A tyrosine on a strand of the target, the protein component of ribonuclease P from Desulfobulbaceae, lay among three aromatic side chains of the starting antibody Fv. All structures and outcomes here were computed rather than measured, so experiments might show different effects on binding.

Target sequence: MQRFGQQNSGRLRKTREFNRVYRNGARLYGKGFTLVYLQDEQSGSRFSASRLGISVPRKVGNAVQRNRIKRIIREAFRLHREVFPQGSDVVFTVRPGFPLTGMQAVRDAVAALTGSGGSR

Starting design: VH: QVQLVQSGAEVKKPGASVKLSCKASGYISDSDYAHWVRQAPGQSLEWLGWINIKYGVTQYSQKFQDRVTITRDTSARTSYMELSSLRSGDTAVYFCARQRNRNGRGELQYWGKGTLVTVSS VL: DIQMTQSPDSLAVSLGERATINCKSSQSIEEDMMFGYGLAWYQQKPGQPPKVLIYWGSTRFSGVPDRFSASGSGTDFTLTISSLQAADVAVYYCHQFDGEHATFGQGTKVEIK

Co-folded model of the target and the binder:
Amino acid sequence: MQRFGQQNSGRLRKTREFNRVYRNGARLYGKGFTLVYLQDEQSGSRFSASRLGISVPRKVGNAVQRNRIKRIIREAFRLHREVFPQGSDVVFTVRPGFPLTGMQAVRDAVAALTGSGGSR
Amino acid sequence: QVQLVQSGAEVKKPGASVKLSCKASGYISDSDYAHWVRQAPGQSLEWLGWINIKYGVTQYSQKFQDRVTITRDTSARTSYMELSSLRSGDTAVYFCARQRNRNGRGELQYWGKGTLVTVSS
Amino acid sequence: DIQMTQSPDSLAVSLGERATINCKSSQSIEEDMMFGYGLAWYQQKPGQPPKVLIYWGSTRFSGVPDRFSASGSGTDFTLTISSLQAADVAVYYCHQFDGEHATFGQGTKVEIK
């Protein structure tokens, strides 16, 4: 059951929250992952922080590998929230062959998708 | 209501480059993907690459990655495809298409009418 | 890149009869609404750009008659026209998108016998 304090952590936790993003969100396609993001009416304001959900299916790897992937993604979001879609509920969805091995690599890959890596 | 208007036919010599344009009119999202697809006379469809209109991120077919460059001008609602080092096998109709970036859909819903590029020596 | 191979290359079918077009991929195709991945089918008539018929492997695009259906999973996919009409004479393409790359089958020409 969700509590007020957990919403302030910047995490999506409930299946309903993930499904809302999947149904309505836009996609940014990375190598081995997709960002699905939905600007919430509440999250669309300048004062709303983005929230992050992470989906790493069992087919991606064993529990140790999947937890490591979740950790580097959470760390990238915590330290570099500015490169992620703003004012949005964001689901970071990982697929087999995910090539990123550290927080900095995740940050750089996300920045490339959101234009923080510049335009041509 | 969405229309993709492509630039006119081109005749080129081998070794030259060509840059084609595709302008969108009607209600279209900057978050959409523009794809470029070609078709030689009597032949199948061949995907060249895509660009995200809003962010300018690209992906290219492995076959064409050394010769194709896809760009866009968001304010003009236009994507461009440039193919360099032309050879006779590049004679084809070049289509632009738009993939709407909504609800997890990946199909190419909107297509331009195509631009004929003829490469002859 | 995933290679998409269609069979047959051409097909002649009598009016009102069933036309079946097969598409085989070199690797398994994920149908995934979370990522927006999947298989699509297109119809192309002479002098025209392609038009989408089917997306997500089996979902009919708006306005497509119900005589068009599609099925399959993994590496084997089928487009079926249950009762061929004159307006269905065209070339049909399968197409896959995996977020990174897209590829088309070589096409299947459908004619009236």

Numbering was sequential along each chain. Antibody residues carry the label heavy or light, and unlabelled residues belong to the target. That tyrosine, Tyr29, was contacted by heavy Tyr33, light Tyr37 and light Phe97, while several antibody residues hydrogen-bonded to the nearby backbone of Arg27. Each mutant was built on the running best and compared with it.

The first mutant was heavy Tyr55→Gln/Asn101→Ser. The tyrosine, in CDR-H2, had rested against Leu28 and Thr114, and the asparagine, in CDR-H3, had touched Ala26 and hydrogen-bonded to the Arg27 backbone. The mutant scored level with the starting design and was not kept. Heavy Gln55 only grazed Ala112, Leu113 and Gly115, and heavy Ser101 only grazed Arg27. A new contact between light Glu100 and Lys31 may have offset some of these losses.

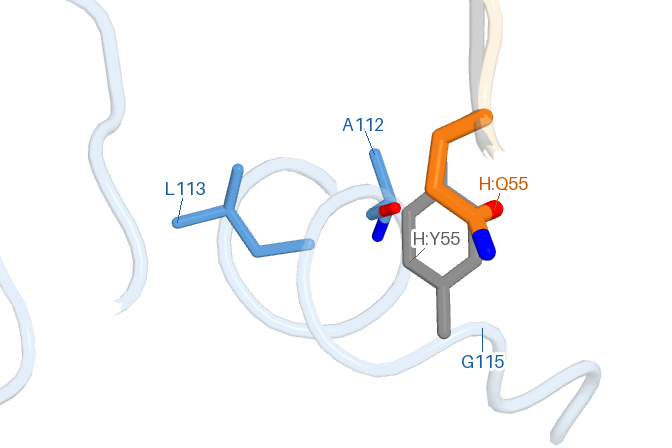
Heavy Tyr55→Gln near Ala112, Leu113 and Gly115, with the old side chain gray, the new one orange and target residues blue. Throughout, dashed lines are the polar contacts of just the one model drawn; the description keeps to bonds found in a majority of the models.

Heavy Val57→Tyr/Asn101→Glu changed the same asparagine and a CDR-H2 valine that lay against Leu113. It scored about the same as the running best, which stood. Heavy Tyr57 still met Leu113, and heavy Glu101 contacted Ala26 and Arg27, bonding to the latter backbone to backbone. The larger residues seemed mostly to reproduce existing interactions.

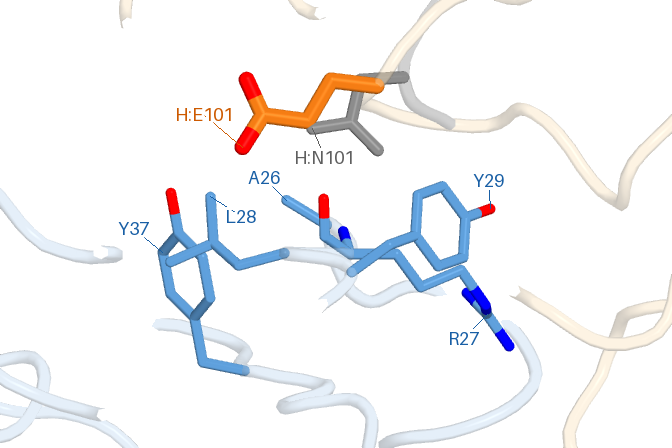
Heavy Asn101→Glu beside the target stretch from Ala26 to Tyr29.

Heavy Tyr55→His/light Gly99→Gln altered the ring at Leu28 and Thr114 along with a CDR-L3 glycine that skimmed Tyr29. This pair scored far below the running best. No reliable binding arrangement was predicted, so contacts could not explain the drop or assign it to either replacement.

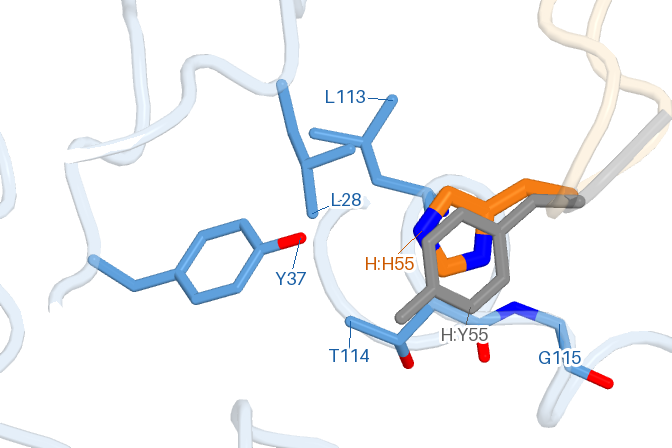
Heavy Tyr55→His shown with Leu28, Tyr37, Leu113 and Thr114.

The same two positions received branched side chains in heavy Tyr55→Val/light Gly99→Ile. The mutant scored far below the running best. The antibody shifted on the target: heavy Val55 reached Thr114 but not Leu28, light Ile99 found no lasting partner, and light Phe97 left Tyr29. Both mutants lacking light Gly99 had fared badly, hinting that the loop needed its small size or flexibility, although heavy position 55 had changed each time.

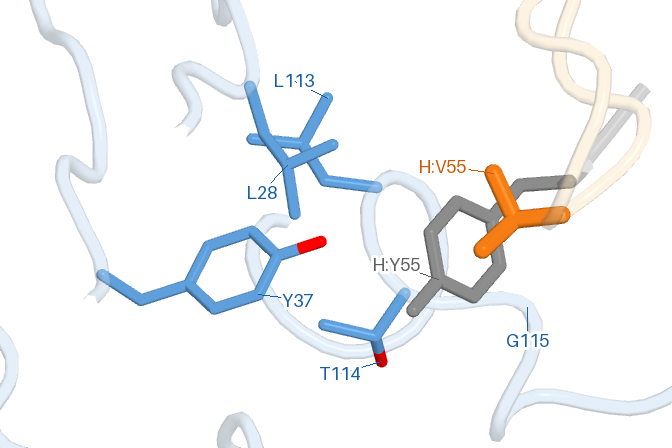
Heavy Tyr55→Val with Leu28, Tyr37 and Thr114 nearby.

Light Asp98→Asn removed a CDR-L3 charge that had been in marginal contact with Arg95. The mutant scored on a par with the running best and was set aside. The asparagine made no consistent contact, suggesting that the aspartate had been too peripheral for its charge to matter much.

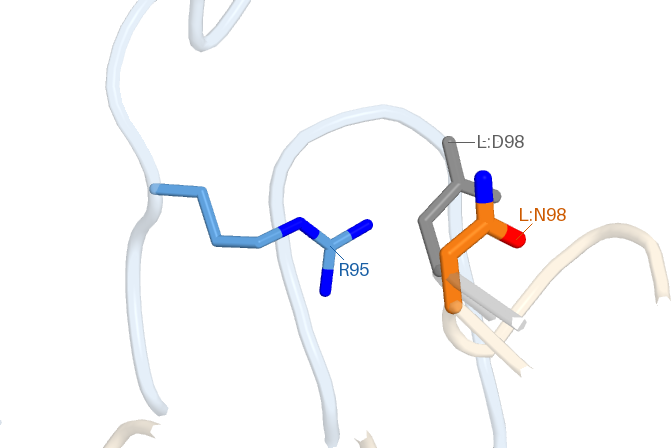
Light Asp98→Asn and the target's Arg95.

In heavy Tyr55→Leu/light Phe35→Leu, two rings became aliphatic. The tyrosine had covered Leu28 and Thr114, while the CDR-L1 phenylalanine had touched Thr34 and Thr93 and bonded through its backbone to Tyr29. The result scored neither above nor below the running best and was not retained. Heavy Leu55 met Leu113, while light Leu35 contacted Tyr22 and Thr93 and made a backbone hydrogen bond to Arg27. These contacts, and a new salt bridge from light Asp32 to Lys59, may have compensated.

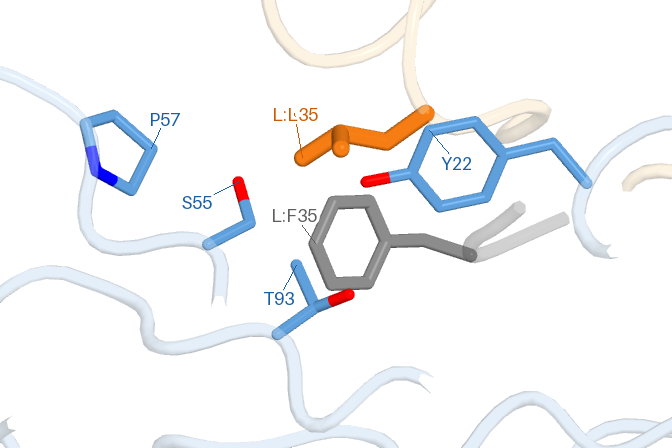
Light Phe35→Leu among Tyr22, Ser55, Pro57 and Thr93.

Light Met34→Leu replaced a CDR-L1 residue that leaned on Tyr22 and hydrogen-bonded through its backbone to Arg27. It scored much like the running best, which remained in place. The leucine kept the Tyr22 contact without the hydrogen bond, so a similarly sized hydrophobic side chain appeared sufficient.

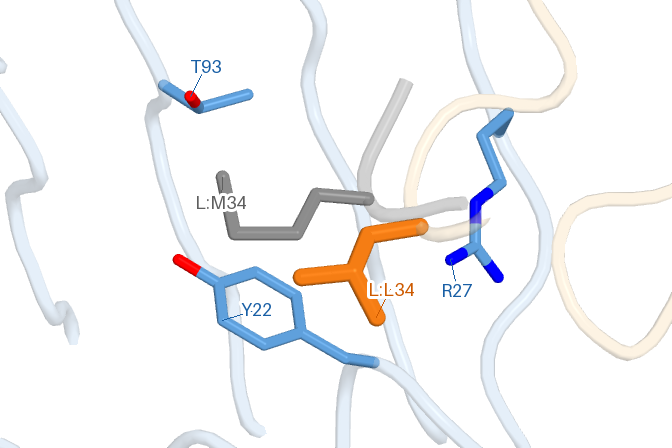
Light Met34→Leu next to Tyr22, Arg27 and Thr93.

Heavy Tyr33→Trp/light Asp98→Asn combined the earlier change near Arg95 with a larger ring in CDR-H1, where the tyrosine had contacted Tyr29 and hydrogen-bonded to the Arg27 backbone. The combination scored far below the running best. Heavy Trp33 lay against Arg27 and Tyr29 but lacked the hydrogen bond, and heavy Arg105 came close to the like-charged Arg27. Because light Asp98→Asn alone had been neutral, the tryptophan was the probable cause, perhaps because it could not stand in for the tyrosine hydroxyl.

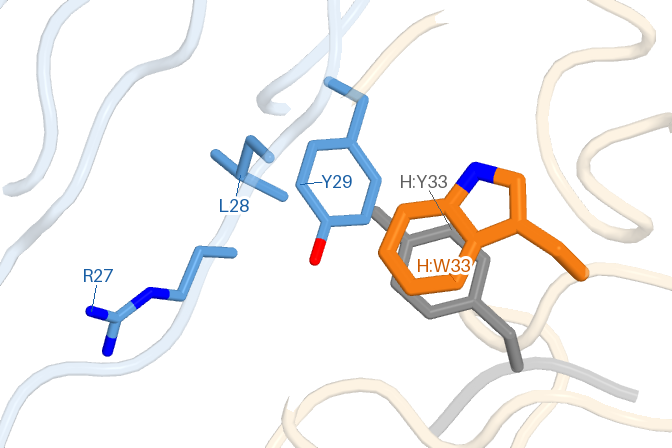
Heavy Tyr33→Trp alongside Arg27, Leu28 and Tyr29.

Heavy Tyr55→Phe took only the hydroxyl from the ring that contacted Leu28 and Thr114. This mutant scored above the starting design and became the running best. The phenylalanine kept both contacts and added the target's Tyr37, while heavy Arg102 gained a hydrogen bond to the Asn24 backbone. A wholly nonpolar ring probably settled more easily into this largely hydrophobic patch.

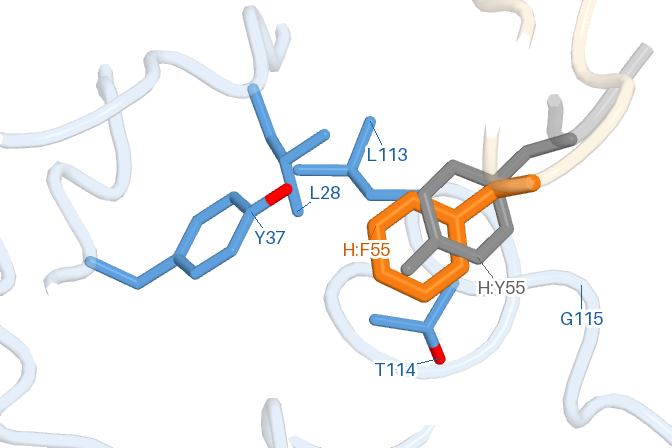
Heavy Tyr55→Phe amid Leu28, Tyr37, Leu113 and Thr114.

Heavy Gly104→Met/light Phe97→Ile changed a CDR-H3 glycine that brushed Arg27 and the CDR-L3 ring that lay against Tyr29. It scored below the running best. Neither new side chain held a contact with the target, and light Met34 lost its backbone bond to Arg27. Reduced packing around Tyr29 was a plausible cause, though the two replacements could not be separated.

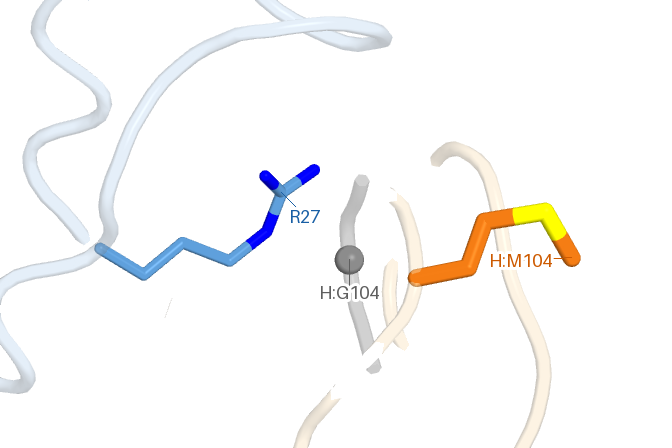
Heavy Gly104→Met and the target's Arg27.

Light Phe97→Ser tested that same Tyr29 partner alone. The mutant scored below the running best. The serine made no stable contact, and the bond from heavy Arg102 to Asn24 disappeared. With isoleucine and serine both failing to engage Tyr29, the size and flat face of the ring seemed to matter.

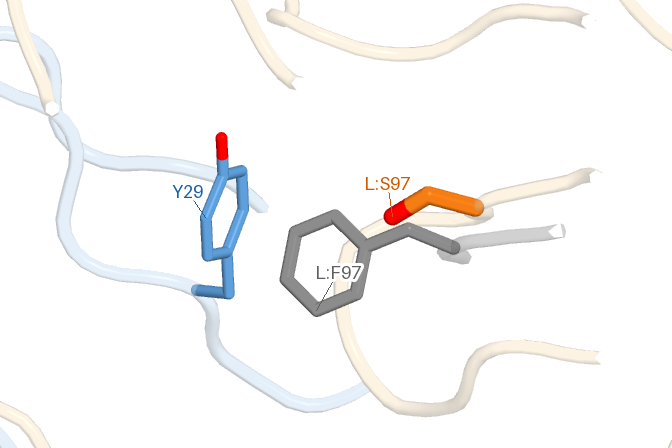
Light Phe97→Ser beside Tyr29.

Heavy Asn101→Tyr/light Ala102→Trp introduced two aromatic residues. The asparagine had contacted Ala26 and Arg27 and bonded to the Arg27 backbone, whereas the CDR-L3 alanine had no regular partner. The mutant scored above the running best, and both replacements were carried forward. Light Trp102 took over from light Phe97 against Tyr29, and heavy Tyr101 lay on Gly25 and Ala26 without the hydrogen bond. Heavy Ser31 gained a bond to Tyr37, and heavy Asn103 one to the Arg23 backbone. The broad indole may have covered Tyr29 better, but neither replacement was tested alone.

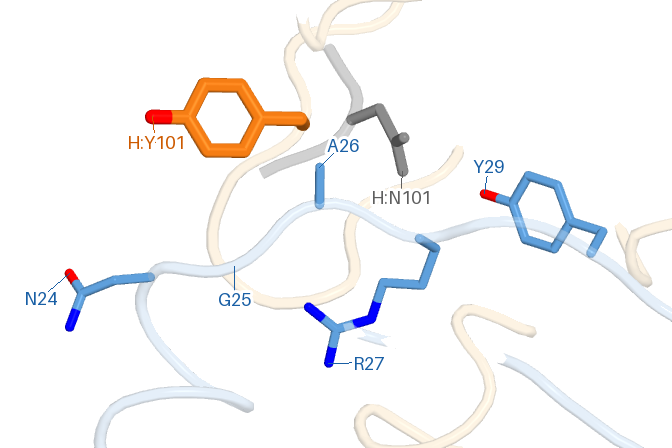
Heavy Asn101→Tyr along the target segment from Asn24 to Arg27, with Tyr29.

Heavy Phe55→Glu/light Gly36→Asp put acids in place of the ring touching Leu28, Tyr37 and Thr114 and of a CDR-L1 glycine on the fringe of Arg27 and Tyr29. It scored far below the running best. The antibody moved, and light Asp36 formed a salt bridge with Arg95 and a hydrogen bond with Thr34, but heavy Glu55 merely skirted Leu113 to Gly115. Exchanging hydrophobic packing for a charge was probably costly, although the aspartate could also have driven the shift.

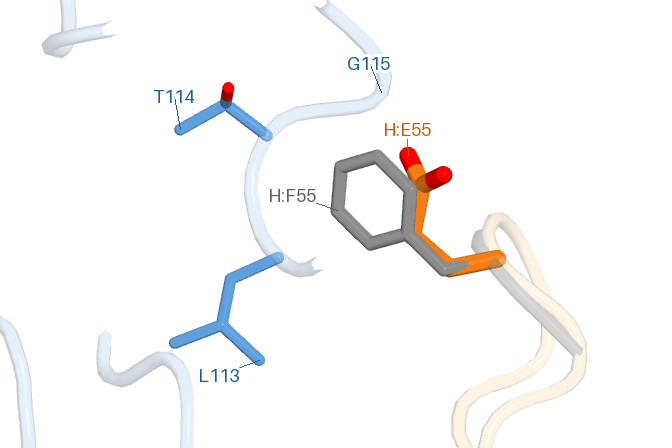
Heavy Phe55→Glu near Leu113, Thr114 and Gly115.

Heavy Val57→Ala shortened a side chain that by then only brushed Ala112 to Gly115. The mutant scored even with the running best and was not adopted. The alanine contacted Leu113, and heavy Trp50 gained Tyr29, while heavy Lys54 lost Tyr37. As tyrosine had also been tolerated here, size appeared to matter little.

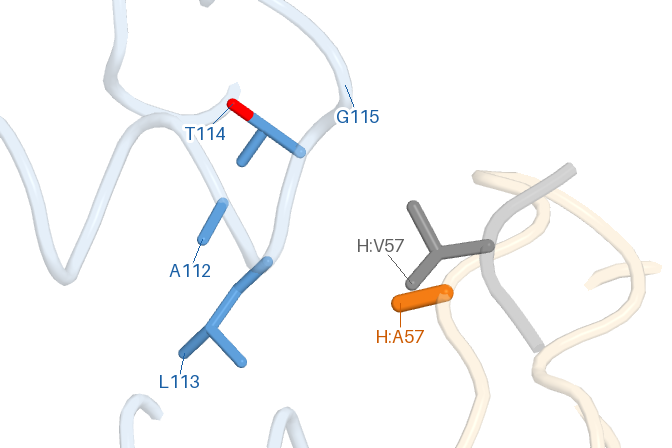
Heavy Val57→Ala facing the stretch from Ala112 to Gly115.

Heavy Asp30→Lys/Phe55→Leu reversed a CDR-H1 charge that had no steady partner and replaced the ring on Leu28, Tyr37 and Thr114. The pair scored far below the running best. The antibody shifted, heavy Lys30 remained unengaged, and heavy Leu55 reached only Leu113. The lost ring contacts may have contributed, but leucine had been tolerated earlier in place of tyrosine, and added positive charge could also have been unfavorable against this basic target.

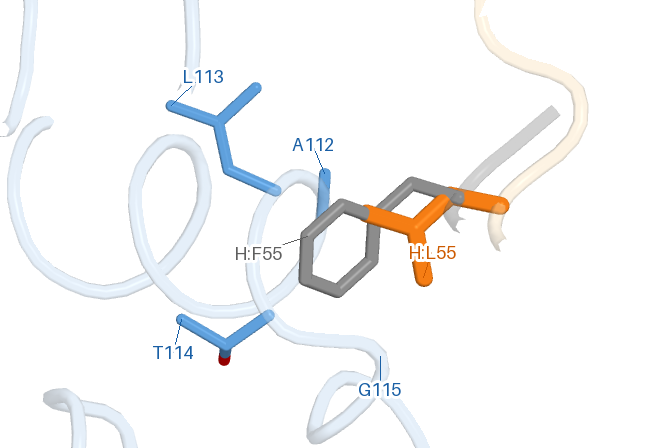
Heavy Phe55→Leu shown with Ala112, Leu113, Thr114 and Gly115.

Heavy Asn103→Trp/light Met33→His changed two residues that bonded through their backbones to the target. The CDR-H3 asparagine had engaged Arg23, and the CDR-L1 methionine had bonded to Arg27 while resting on Tyr22. The mutant scored below the running best. Neither new residue maintained a contact, suggesting that one or both rings fitted the local loop geometry poorly.

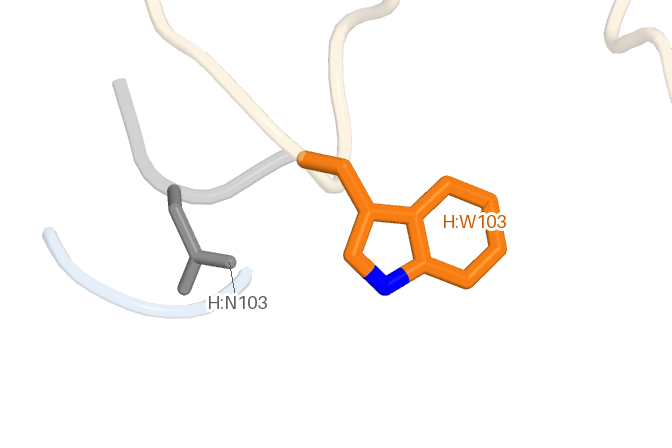
Heavy Asn103→Trp, with no target residue close enough to be drawn.

Heavy Val57→Ala/Tyr101→Asn again trimmed the valine bordering Ala112 to Gly115, and restored asparagine where tyrosine had covered Gly25 and Ala26. This mutant scored above the running best and replaced it. The antibody repositioned, with heavy Ala57 against Leu113 and heavy Asn101 once more hydrogen-bonded to the Arg27 backbone. Heavy Tyr33 added a bond to the Tyr29 backbone, heavy Trp50 met Tyr29, and light Asp32 formed a salt bridge with Arg27. Since the alanine alone had been neutral, the asparagine probably supplied the gain, at least in this background. By inference, the earlier gain with heavy Tyr101 had owed more to light Trp102.

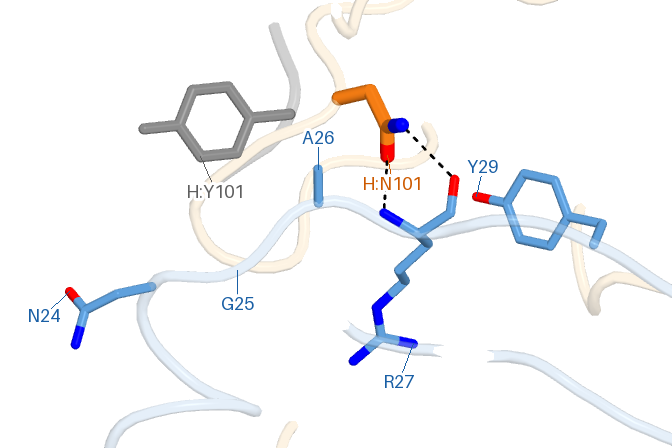
Heavy Tyr101→Asn beside Gly25, Ala26, Arg27 and Tyr29.

That mutant was the best overall and scored far above the starting design, with a confidently predicted interface. Its net replacements were heavy Tyr55→Phe/Val57→Ala and light Ala102→Trp.

Final design: VH: QVQLVQSGAEVKKPGASVKLSCKASGYISDSDYAHWVRQAPGQSLEWLGWINIKFGATQYSQKFQDRVTITRDTSARTSYMELSSLRSGDTAVYFCARQRNRNGRGELQYWGKGTLVTVSS VL: DIQMTQSPDSLAVSLGERATINCKSSQSIEEDMMFGYGLAWYQQKPGQPPKVLIYWGSTRFSGVPDRFSASGSGTDFTLTISSLQAADVAVYYCHQFDGEHWTFGQGTKVEIK

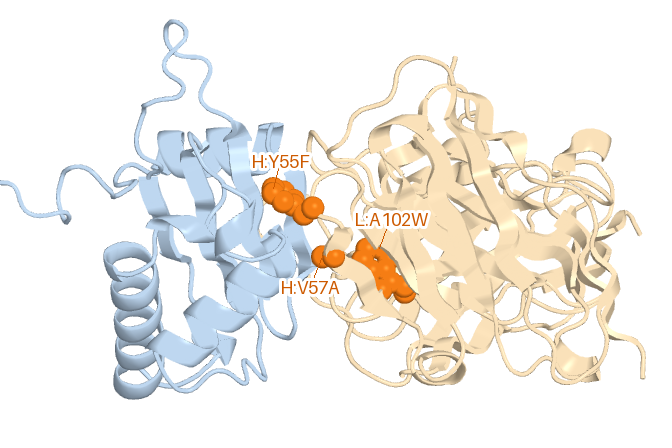
The final complex, with the target pale blue, the antibody pale orange and side chains that differ from the start as orange spheres.

Overall, the predictions favored aromatic side chains around Tyr29, supplied finally by heavy Tyr33, heavy Trp50 and light Trp102, with a hydrogen bond from heavy Gln99. They favored a nonpolar ring at heavy position 55 against Leu28, Tyr37 and Thr114, and side chains able to hydrogen-bond to the target strand's backbone, namely heavy Tyr33 and heavy Asn101. At the edges, light Met33, Met34 and Phe35 gave hydrophobic cover to Tyr22, while light Glu30, Asp32 and Glu100 paired with Lys59, Arg27 and Arg95, respectively. Heavy position 57 and light positions 34 and 98 tolerated the changes tried.

The predictions argued against tryptophan at heavy position 33 and against stripping aromatic cover from Tyr29. Less certainly, because these changes came only in pairs, they disfavored a charge at heavy position 55, larger residues at light Gly99, and rings at heavy position 103 or light position 33.